Interviewer: What surface does this minibinder cover on its target, a bacterial cytoplasmic protein or one domain of it?

Target: MTLPKPEFILNRLNHSSFRSRFTLKEKELSYFQQQGMEKIISHGKDFIAQRLAPAEPKNDGKQTPWKGHPIFIAQHATATCCRGCLEKWYKIPKKQPLTQEEQTYILSVIQAWLTQDLQKHQ

Starting binder: DFAALTDDELLSLMVAAGHTMDDLEASGSPEEQARYMAFVNRLFDYADRRFANAYDPENGKFRYLQ

In silico complex, binder last:
């Protein structure tokens, strides 16, 4: 396993103007604050397993909505939104299902990003 | 003219714009990055307004993906 520590990848993402554009605001921020991290990550587990983990996801590239849930915002901010982005930013190969270890790692990056982004709103 | 695009065309453009911006940040000149990022900002700001009411609060669903 050669996946980078979450803090390292977050630092790379902070240097991207595009990825830095994403932040929780309005409805997504309120929903996150109401539900809490544990509940939101629980939703994220299902989204990752169902939408991202298959070897060839349906509608890859469009399977992660651009708004409507804090996890979706975090996925775009961390480049965990499609298999092409996972290959580019994380070197996780396409055409293979994500392992449970990879899914757990992706969720850890998302959680680290959500933690950082929430602090910006304080 | 973004208003002329269907929802699917707009979403496809947003996906393509994101991939292009990632590639330019890896290998493009600072001027290319700045120009394309300005386009990305206009596109995503427009999409934010167009999809502002797409979230269905009663069902917790994002309607444009159904």
């Amino acid at each position: 396993m050669t996946l980078p520590k979450p803090e390292f990848i977050l630092n790379r993402l902070n240097h991207s103007s595009f990825r830095s554009r994403f932040t929780l605001k309005e409805k997504e921020l309120s929903y996150f604050q109401q539900q809490g991290m544990e509940k939101i990550i629980s939703h994220g587990k299902d989204f990752i397993a169902q939408r991202l983990a298959p070897a060839e996801p349906k509608n890859d590239g469009k399977q992660t909505p651009w708004k409507g849930h804090p996890i979706f915002i975090a996925q775009h901010a961390t480049a965990t939104c499609c298999r092409g982005c996972l290959e580019k930013w994380y070197k996780i190969p396409k055409k293979q299902p994500l392992t449970q270890e990879e899914q757990t790692y992706i969720l850890s990056v998302i959680q680290a990003w959500l933690t950082q982004d929430l602090q910006k709103h304080q | 003219d973004f208003a002329a695009l269907t929802d699917d065309e707009l979403l496809s453009l947003m996906v393509a714009a994101g991939h292009t911006m990632d590639d330019l940040e890896a290998s493009g000149s600072p001027e290319e990055q700045a120009r394309y990022m300005a386009f990305v900002n206009r596109l995503f700001d427009y999409a934010d307004r167009r999809f502002a009411n797409a979230y269905d609060p009663e069902n917790g669903k994002f309607r444009y993906l159904q």

Designer: Its two helices cover the target's Phe18 and Trp66, an aromatic patch bordered by Arg19, Arg21, Lys62, Lys67 and Lys88. Its tail lies along the target loop around Gly68. All structures and binding effects here are predicted, not measured. Substituted residues always belong to the binder, and the partners they touch to the target.

Interviewer: Met14 rests on the target's Trp66, Glu25 hydrogen-bonds to Ser16 and the backbone of Ser17 and Phe18, and Tyr64 to Trp66's backbone. Do Met14 to Leu, Glu25 to Lys and Tyr64 to Gln make the binder stick better?

Designer: No, predicted binding is far worse, and no reliable pose emerges. Lysine cannot accept hydrogen bonds as glutamate does, which may contribute.

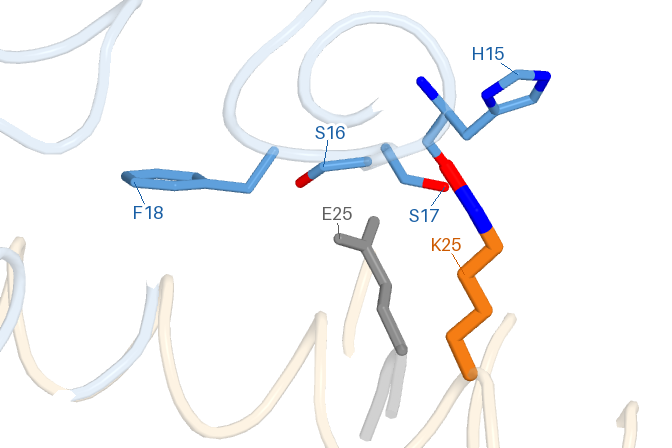
Glu25 to Lys near target Ser16, Ser17 and Phe18, with the old side chain gray, the new orange and the target blue. Dashes in these pictures mark polar contacts in a single prediction; the discussion ignores those that don't recur across predictions.

Interviewer: Met21 touches the target's Phe18, while Phe51 and Ala52 graze Lys67. Would Met21 to Glu, Phe51 to Glu and Ala52 to Gly strengthen the grip?

Designer: No, the modelled grip weakens greatly. The binder shifts, and Glu21 bonds to Ser16 while Glu25 loses it. The two carboxylates may compete for one site.

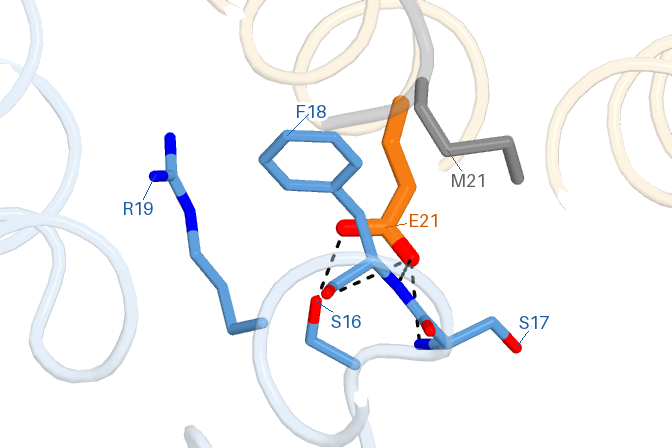
Met21 to Glu beside target Ser16, Ser17 and Phe18.

Interviewer: Asp48 forms salt bridges with the target's Lys25 and Lys67. Would Asp48 to Tyr, with Met14 to Asp at Trp66 and Met21 to Ile at Phe18, compromise the hold?

Designer: Yes, severely, in the prediction. No convincing placement remains. Putting charge against an aromatic ring while removing an acid from two lysines plausibly costs twice.

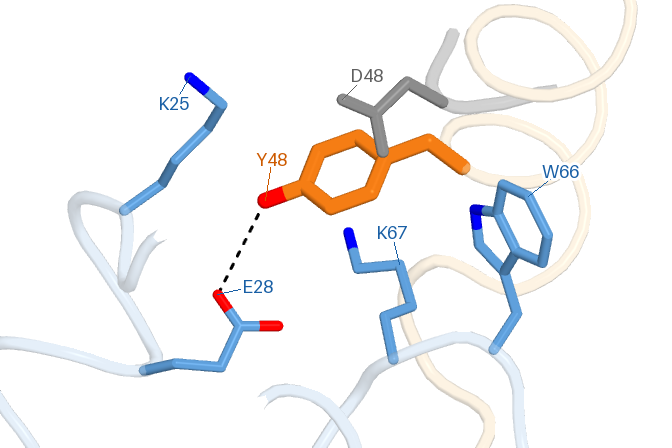
Asp48 to Tyr near target Lys25, Trp66 and Lys67.

Interviewer: Asp22 pairs with the target's Arg19 and hydrogen-bonds to Trp89, and Tyr64 bonds to Trp66's backbone. Does a variant with Asp22 to Val and Tyr64 to Pro outperform the reference, the best design so far?

Designer: It is predicted to fall far short. Val22 touches only Phe18, and Pro64 has no lasting partner. Losing the polar bonds at both sites probably matters.

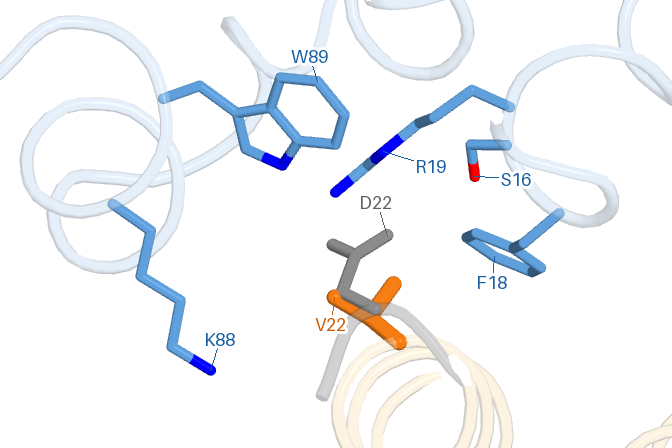
Asp22 to Val near target Phe18, Arg19 and Trp89.

Interviewer: Neither Asn53 nor Gly60 steadily touches the target. Could Asn53 to Asp and Gly60 to Leu boost affinity?

Designer: Yes, predicted affinity rises, and this becomes the reference. Leu60 lies against the target's His43 and Phe47, while Asp53 brushes Lys27. Added nonpolar contact and complementary charge could both help.

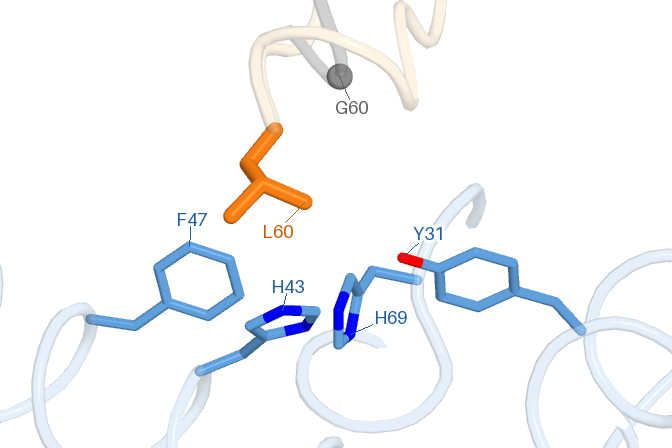
Gly60 to Leu near target His43 and Phe47, with the old binder laid onto the new pose.

Interviewer: Asp23 pairs with the target's Lys88, Phe44 nestles among Phe18, Arg21, Phe22 and Trp66, and Asp48 now bonds to Trp66 and Lys67. Does changing all three to Tyr improve binding?

Designer: No, computed binding worsens. Tyr23 loses its partner, Tyr44 loses Trp66, and Tyr48 merely leans on Trp66 and Lys67. The rings seem poor compensation for the lost polar bonds.

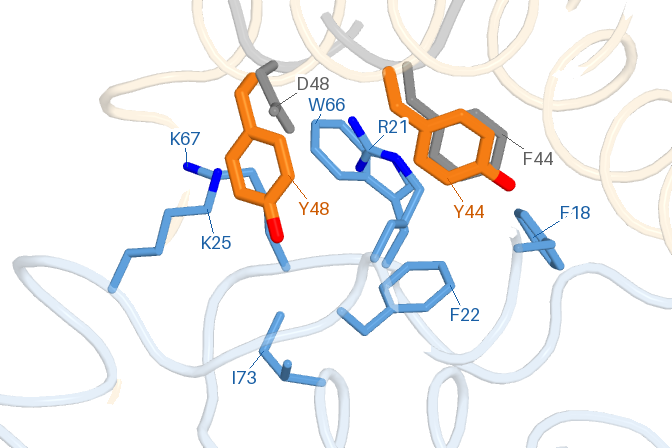
Phe44 to Tyr and Asp48 to Tyr near target Phe18, Trp66 and Lys67.

Interviewer: His19 touches the target's Gly84, and Phe62 covers Pro65, Trp66 and Lys67. Would His19 to Tyr and Phe62 to Val, plus Asp48 to Ser at Trp66 and Lys67, strengthen the grip?

Designer: No, the predicted grip is much weaker. The binder moves and all three positions disengage. Serine and valine may be too short to reach.

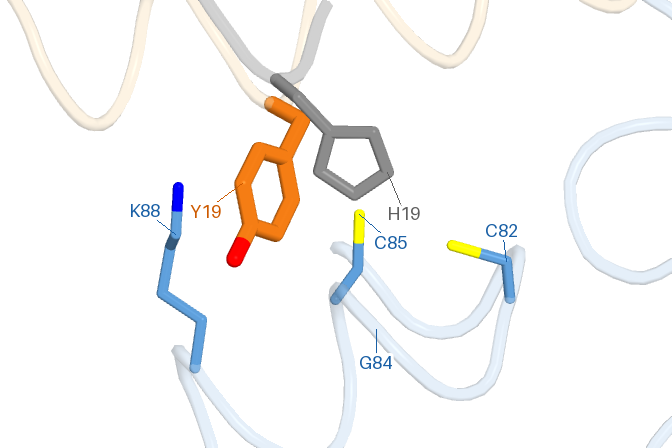
His19 to Tyr near target Gly84 and Lys88.

Interviewer: Phe44 fills the aromatic patch, Phe51 now contacts the target's Trp66 and Lys67, and Gln66 skims Gln63. Would Phe44 to Met, Phe51 to Leu and Gln66 to Phe compromise the hold?

Designer: Yes, the modelled hold suffers badly. Met44 keeps the same neighbours, Leu51 loses the backbone bond to Lys67, and Phe66 finds no steady partner. A flexible methionine may fill the patch less snugly than a ring.

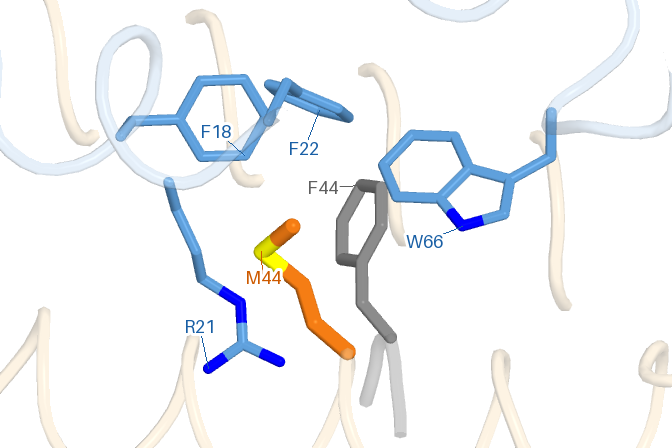
Phe44 to Met among target Phe18, Arg21, Phe22 and Trp66.

Interviewer: Asp22 binds the target's Arg19 and Trp89, and Glu25 the stretch from Ser16 to Phe18. Do Asp22 to Asn and Glu25 to Trp outperform the reference?

Designer: They are predicted to underperform. Asn22 keeps hydrogen bonds but no salt bridge. Trp25 lies on His15, Ser16 and Trp89 without the backbone bonds. This site appears to prefer acids.

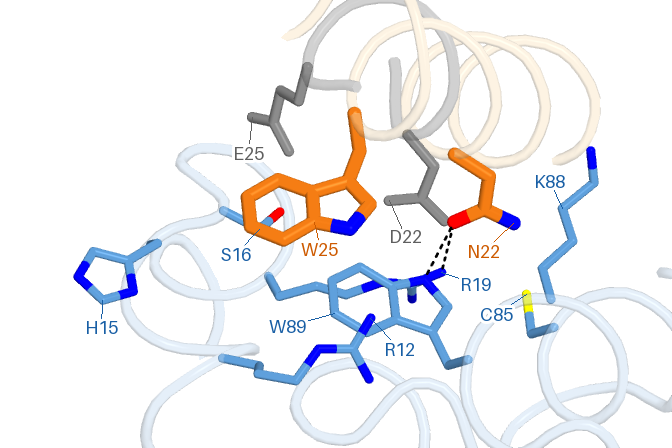
Asp22 to Asn and Glu25 to Trp near target Ser16, Arg19 and Trp89.

Interviewer: Could Asp22 to Glu alone, at the same Arg19 and Trp89 site, boost affinity?

Designer: No, predicted affinity stays about level, and the reference stands. Glu22 keeps both partners and adds a salt bridge to Lys88, but the binder's Leu11 and Val15 leave the target's Lys62, perhaps offsetting that.

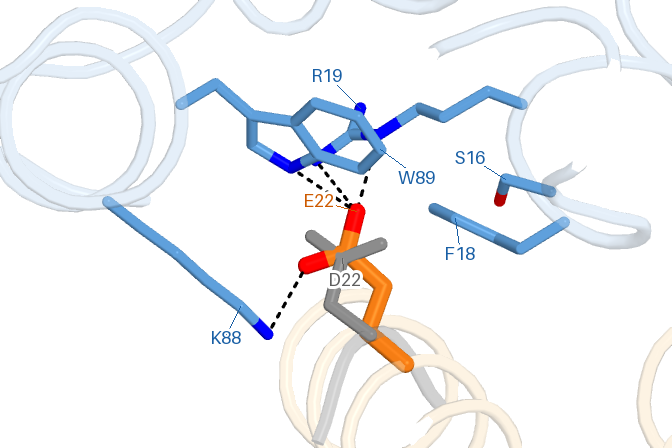
Asp22 to Glu near target Arg19, Lys88 and Trp89.

Interviewer: Ser12 hydrogen-bonds to the target's Lys62. Does Ser12 to Thr make the binder stick better?

Designer: Computed binding stays roughly where it was, so serine remains. Threonine makes the same bond, and its extra methyl apparently adds little.

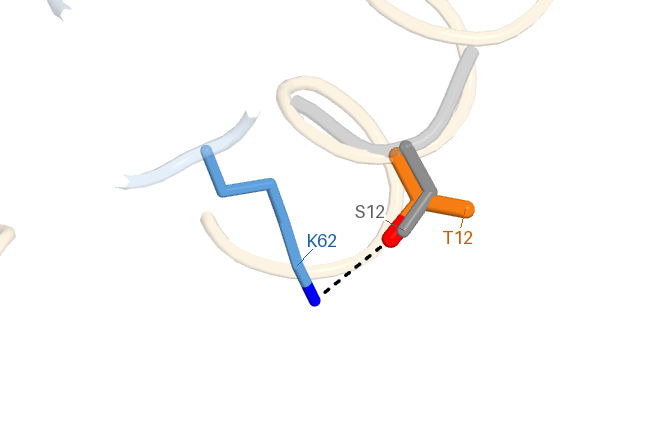
Ser12 to Thr beside target Lys62.

Interviewer: Phe51 contacts the target's Trp66 and Lys67, and Ala52 grazes Lys27 and Lys67. Would Phe51 to Ile and Ala52 to Glu, with Asp22 to Glu at Arg19 and Trp89, strengthen the grip?

Designer: Yes, the predicted grip strengthens, giving a new reference. Glu22 again reaches Lys88, Ile51 keeps the backbone bond to Lys67, and Glu52 hardly touches it. The binder's Asp53 now pairs with Lys67 and settles against Gly68. Since Glu22 alone is neutral, the loop substitutions probably help, perhaps by seating Asp53.

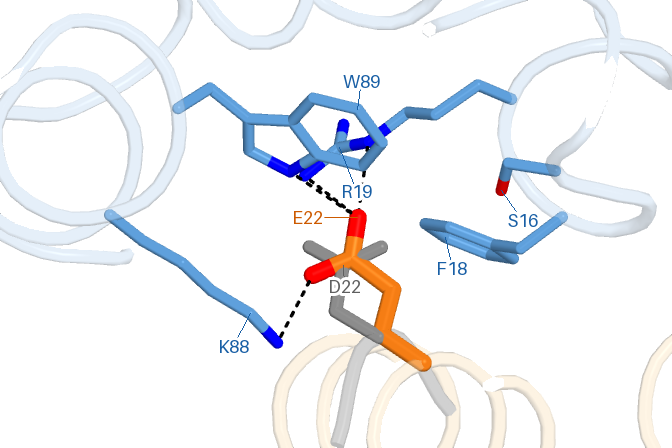
Asp22 to Glu between target Arg19, Lys88 and Trp89.

Interviewer: Met21 and Phe44 both press on the target's Phe18. Would Met21 to Ser and Phe44 to Trp compromise the hold?

Designer: Yes, in the model. Ser21 scarcely reaches Phe18, and although Trp44 keeps its neighbours, the binder's Asp8 and Ser12 release Lys62. Shrinking one side chain while enlarging another may spoil the fit.

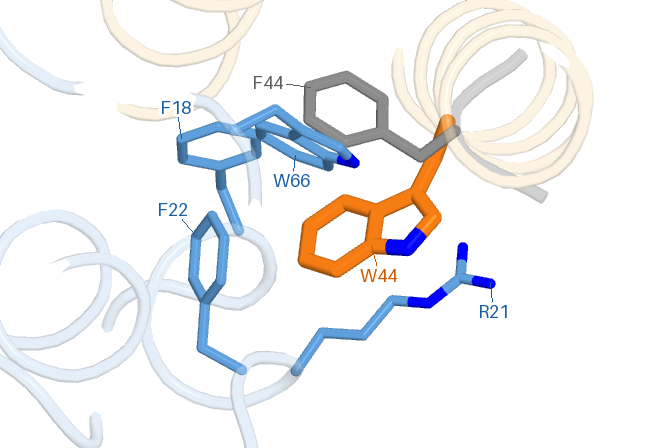
Phe44 to Trp among target Phe18, Arg21, Phe22 and Trp66.

Interviewer: Asp53 now bridges the target's Lys27 and Lys67, Pro57 contacts Tyr31, and Gln66 bonds to Arg51. Do Asp53 to Glu, Pro57 to Ala and Gln66 to Tyr outperform the reference?

Designer: They underperform by a wide predicted margin. The pose changes, Glu53 and Ala57 lose contact, and Tyr66 lies against Asp46 and Phe47. Charge alone may not suffice at position 53.

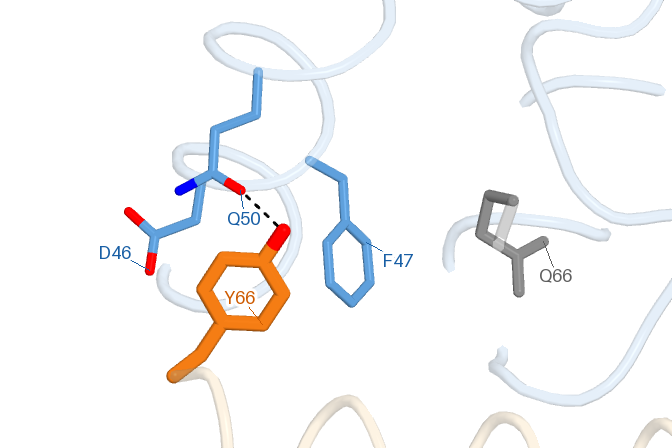
Gln66 to Tyr near target Asp46 and Phe47, with the old binder laid onto the new pose.

Interviewer: Glu25 holds the target's Ser16 to Phe18 stretch, and Phe62 now sits among Phe47, Arg51, Pro65 and Phe72. Could Glu25 to Asp and Phe62 to Tyr boost affinity?

Designer: No, they are expected to reduce it. The shorter Asp25 bonds to Ser17 but misses Phe18's backbone. Tyr62 loses its contacts, possibly because a hydroxyl suits that largely nonpolar pocket poorly.

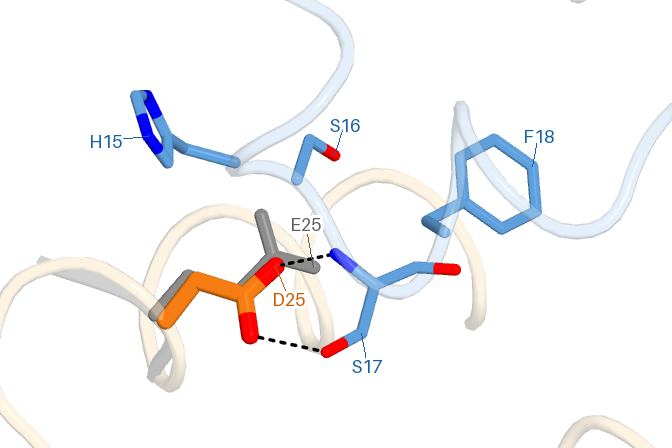
Glu25 to Asp beside target Ser16, Ser17 and Phe18.

Interviewer: With Phe44 in the aromatic patch and Asp53 between the target's Lys27 and Lys67, do Phe44 to Met and Asp53 to Gln improve binding?

Designer: No, predicted binding is much worse. Met44 retains its partners, but the binder shifts and Gln53 disengages. Like glutamate, glutamine may be too long here, and it also lacks the charge.

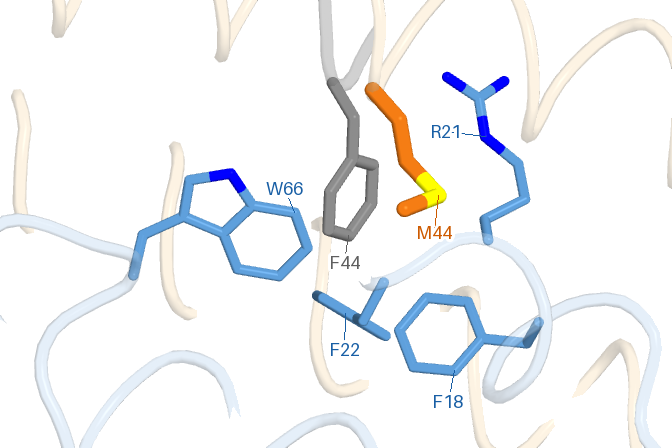
Phe44 to Met against target Phe18, Phe22 and Trp66.

Interviewer: Met37 spans the target's Ser17, Phe18 and Arg21, and Ile51 makes a backbone bond to Lys67. Would Met37 to Ile and Ile51 to Val strengthen the grip?

Designer: No, the computed grip weakens sharply. Val51 keeps its bond and adds Trp66, but Ile37 loses Phe18 and only grazes the others. A branched side chain probably lacks methionine's reach.

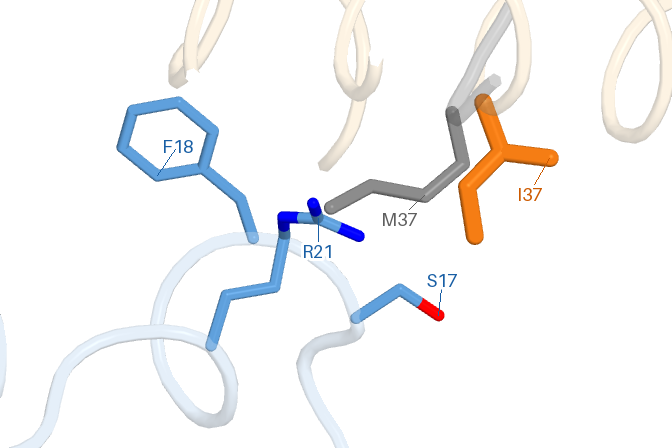
Met37 to Ile near target Ser17, Phe18 and Arg21.

Interviewer: Pro57 rests on the target's Tyr31 and bonds to it through the backbone. Would Pro57 to Ile compromise the hold?

Designer: Unlikely; the predicted hold tightens, making this the reference. Ile57 gives up the hydrogen bond but touches both Tyr31 and His69. Broader nonpolar contact probably outweighs the loss.

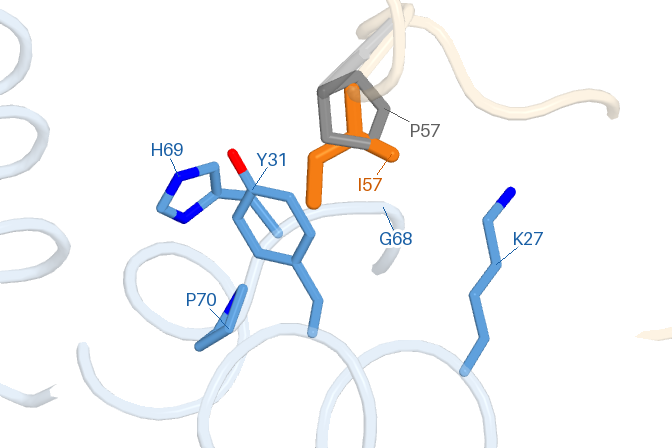
Pro57 to Ile near target Tyr31 and His69.

Interviewer: Which design comes out best overall?

Designer: That one, predicted to bind far better than the start. It carries Glu22, Ile51, Glu52, Asp53, Ile57 and Leu60.

Final binder: DFAALTDDELLSLMVAAGHTMEDLEASGSPEEQARYMAFVNRLFDYADRRIEDAYDIENLKFRYLQ

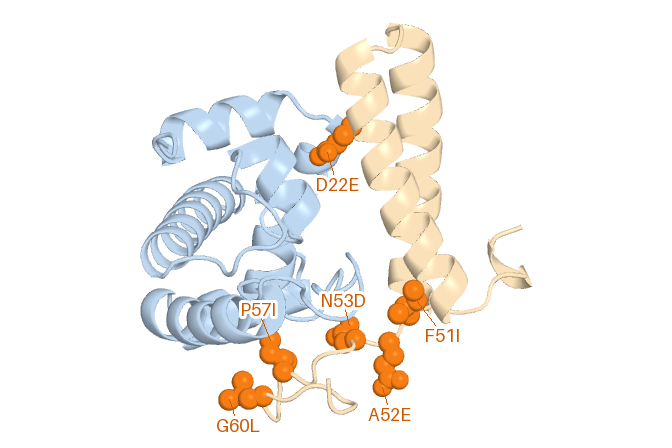
The final complex, with the target pale blue, the binder pale orange and substituted side chains as orange spheres.

Interviewer: What does this target want from a binder?

Designer: The predictions favor a nonpolar centre ringed by acids. The binder's Met14, Met21, Met37, Val40 and Phe44 cover the target's Phe18 and Trp66. Around them, Asp8 meets Lys62, an acid at 22 meets Arg19, Asp23 meets Lys88, Asp45 meets Arg21, and Asp48 and Asp53 meet Lys67. Glu25 holds the backbone of Ser17 and Phe18, and serine or threonine at 12 serves for Lys62.

In the tail, they favor hydrophobic side chains: Ile57 against Tyr31 and His69, and Tyr55 and Phe62 against Phe47 and Phe72. Leu60 has no steady contact in the final model, so its role is uncertain.

They argue against neutralizing the acids, changing the length of Glu25 or Asp53, putting polar groups in the centre, and replacing Phe44 or Phe62. Those cautions come from combined substitutions, so each position's share remains an inference.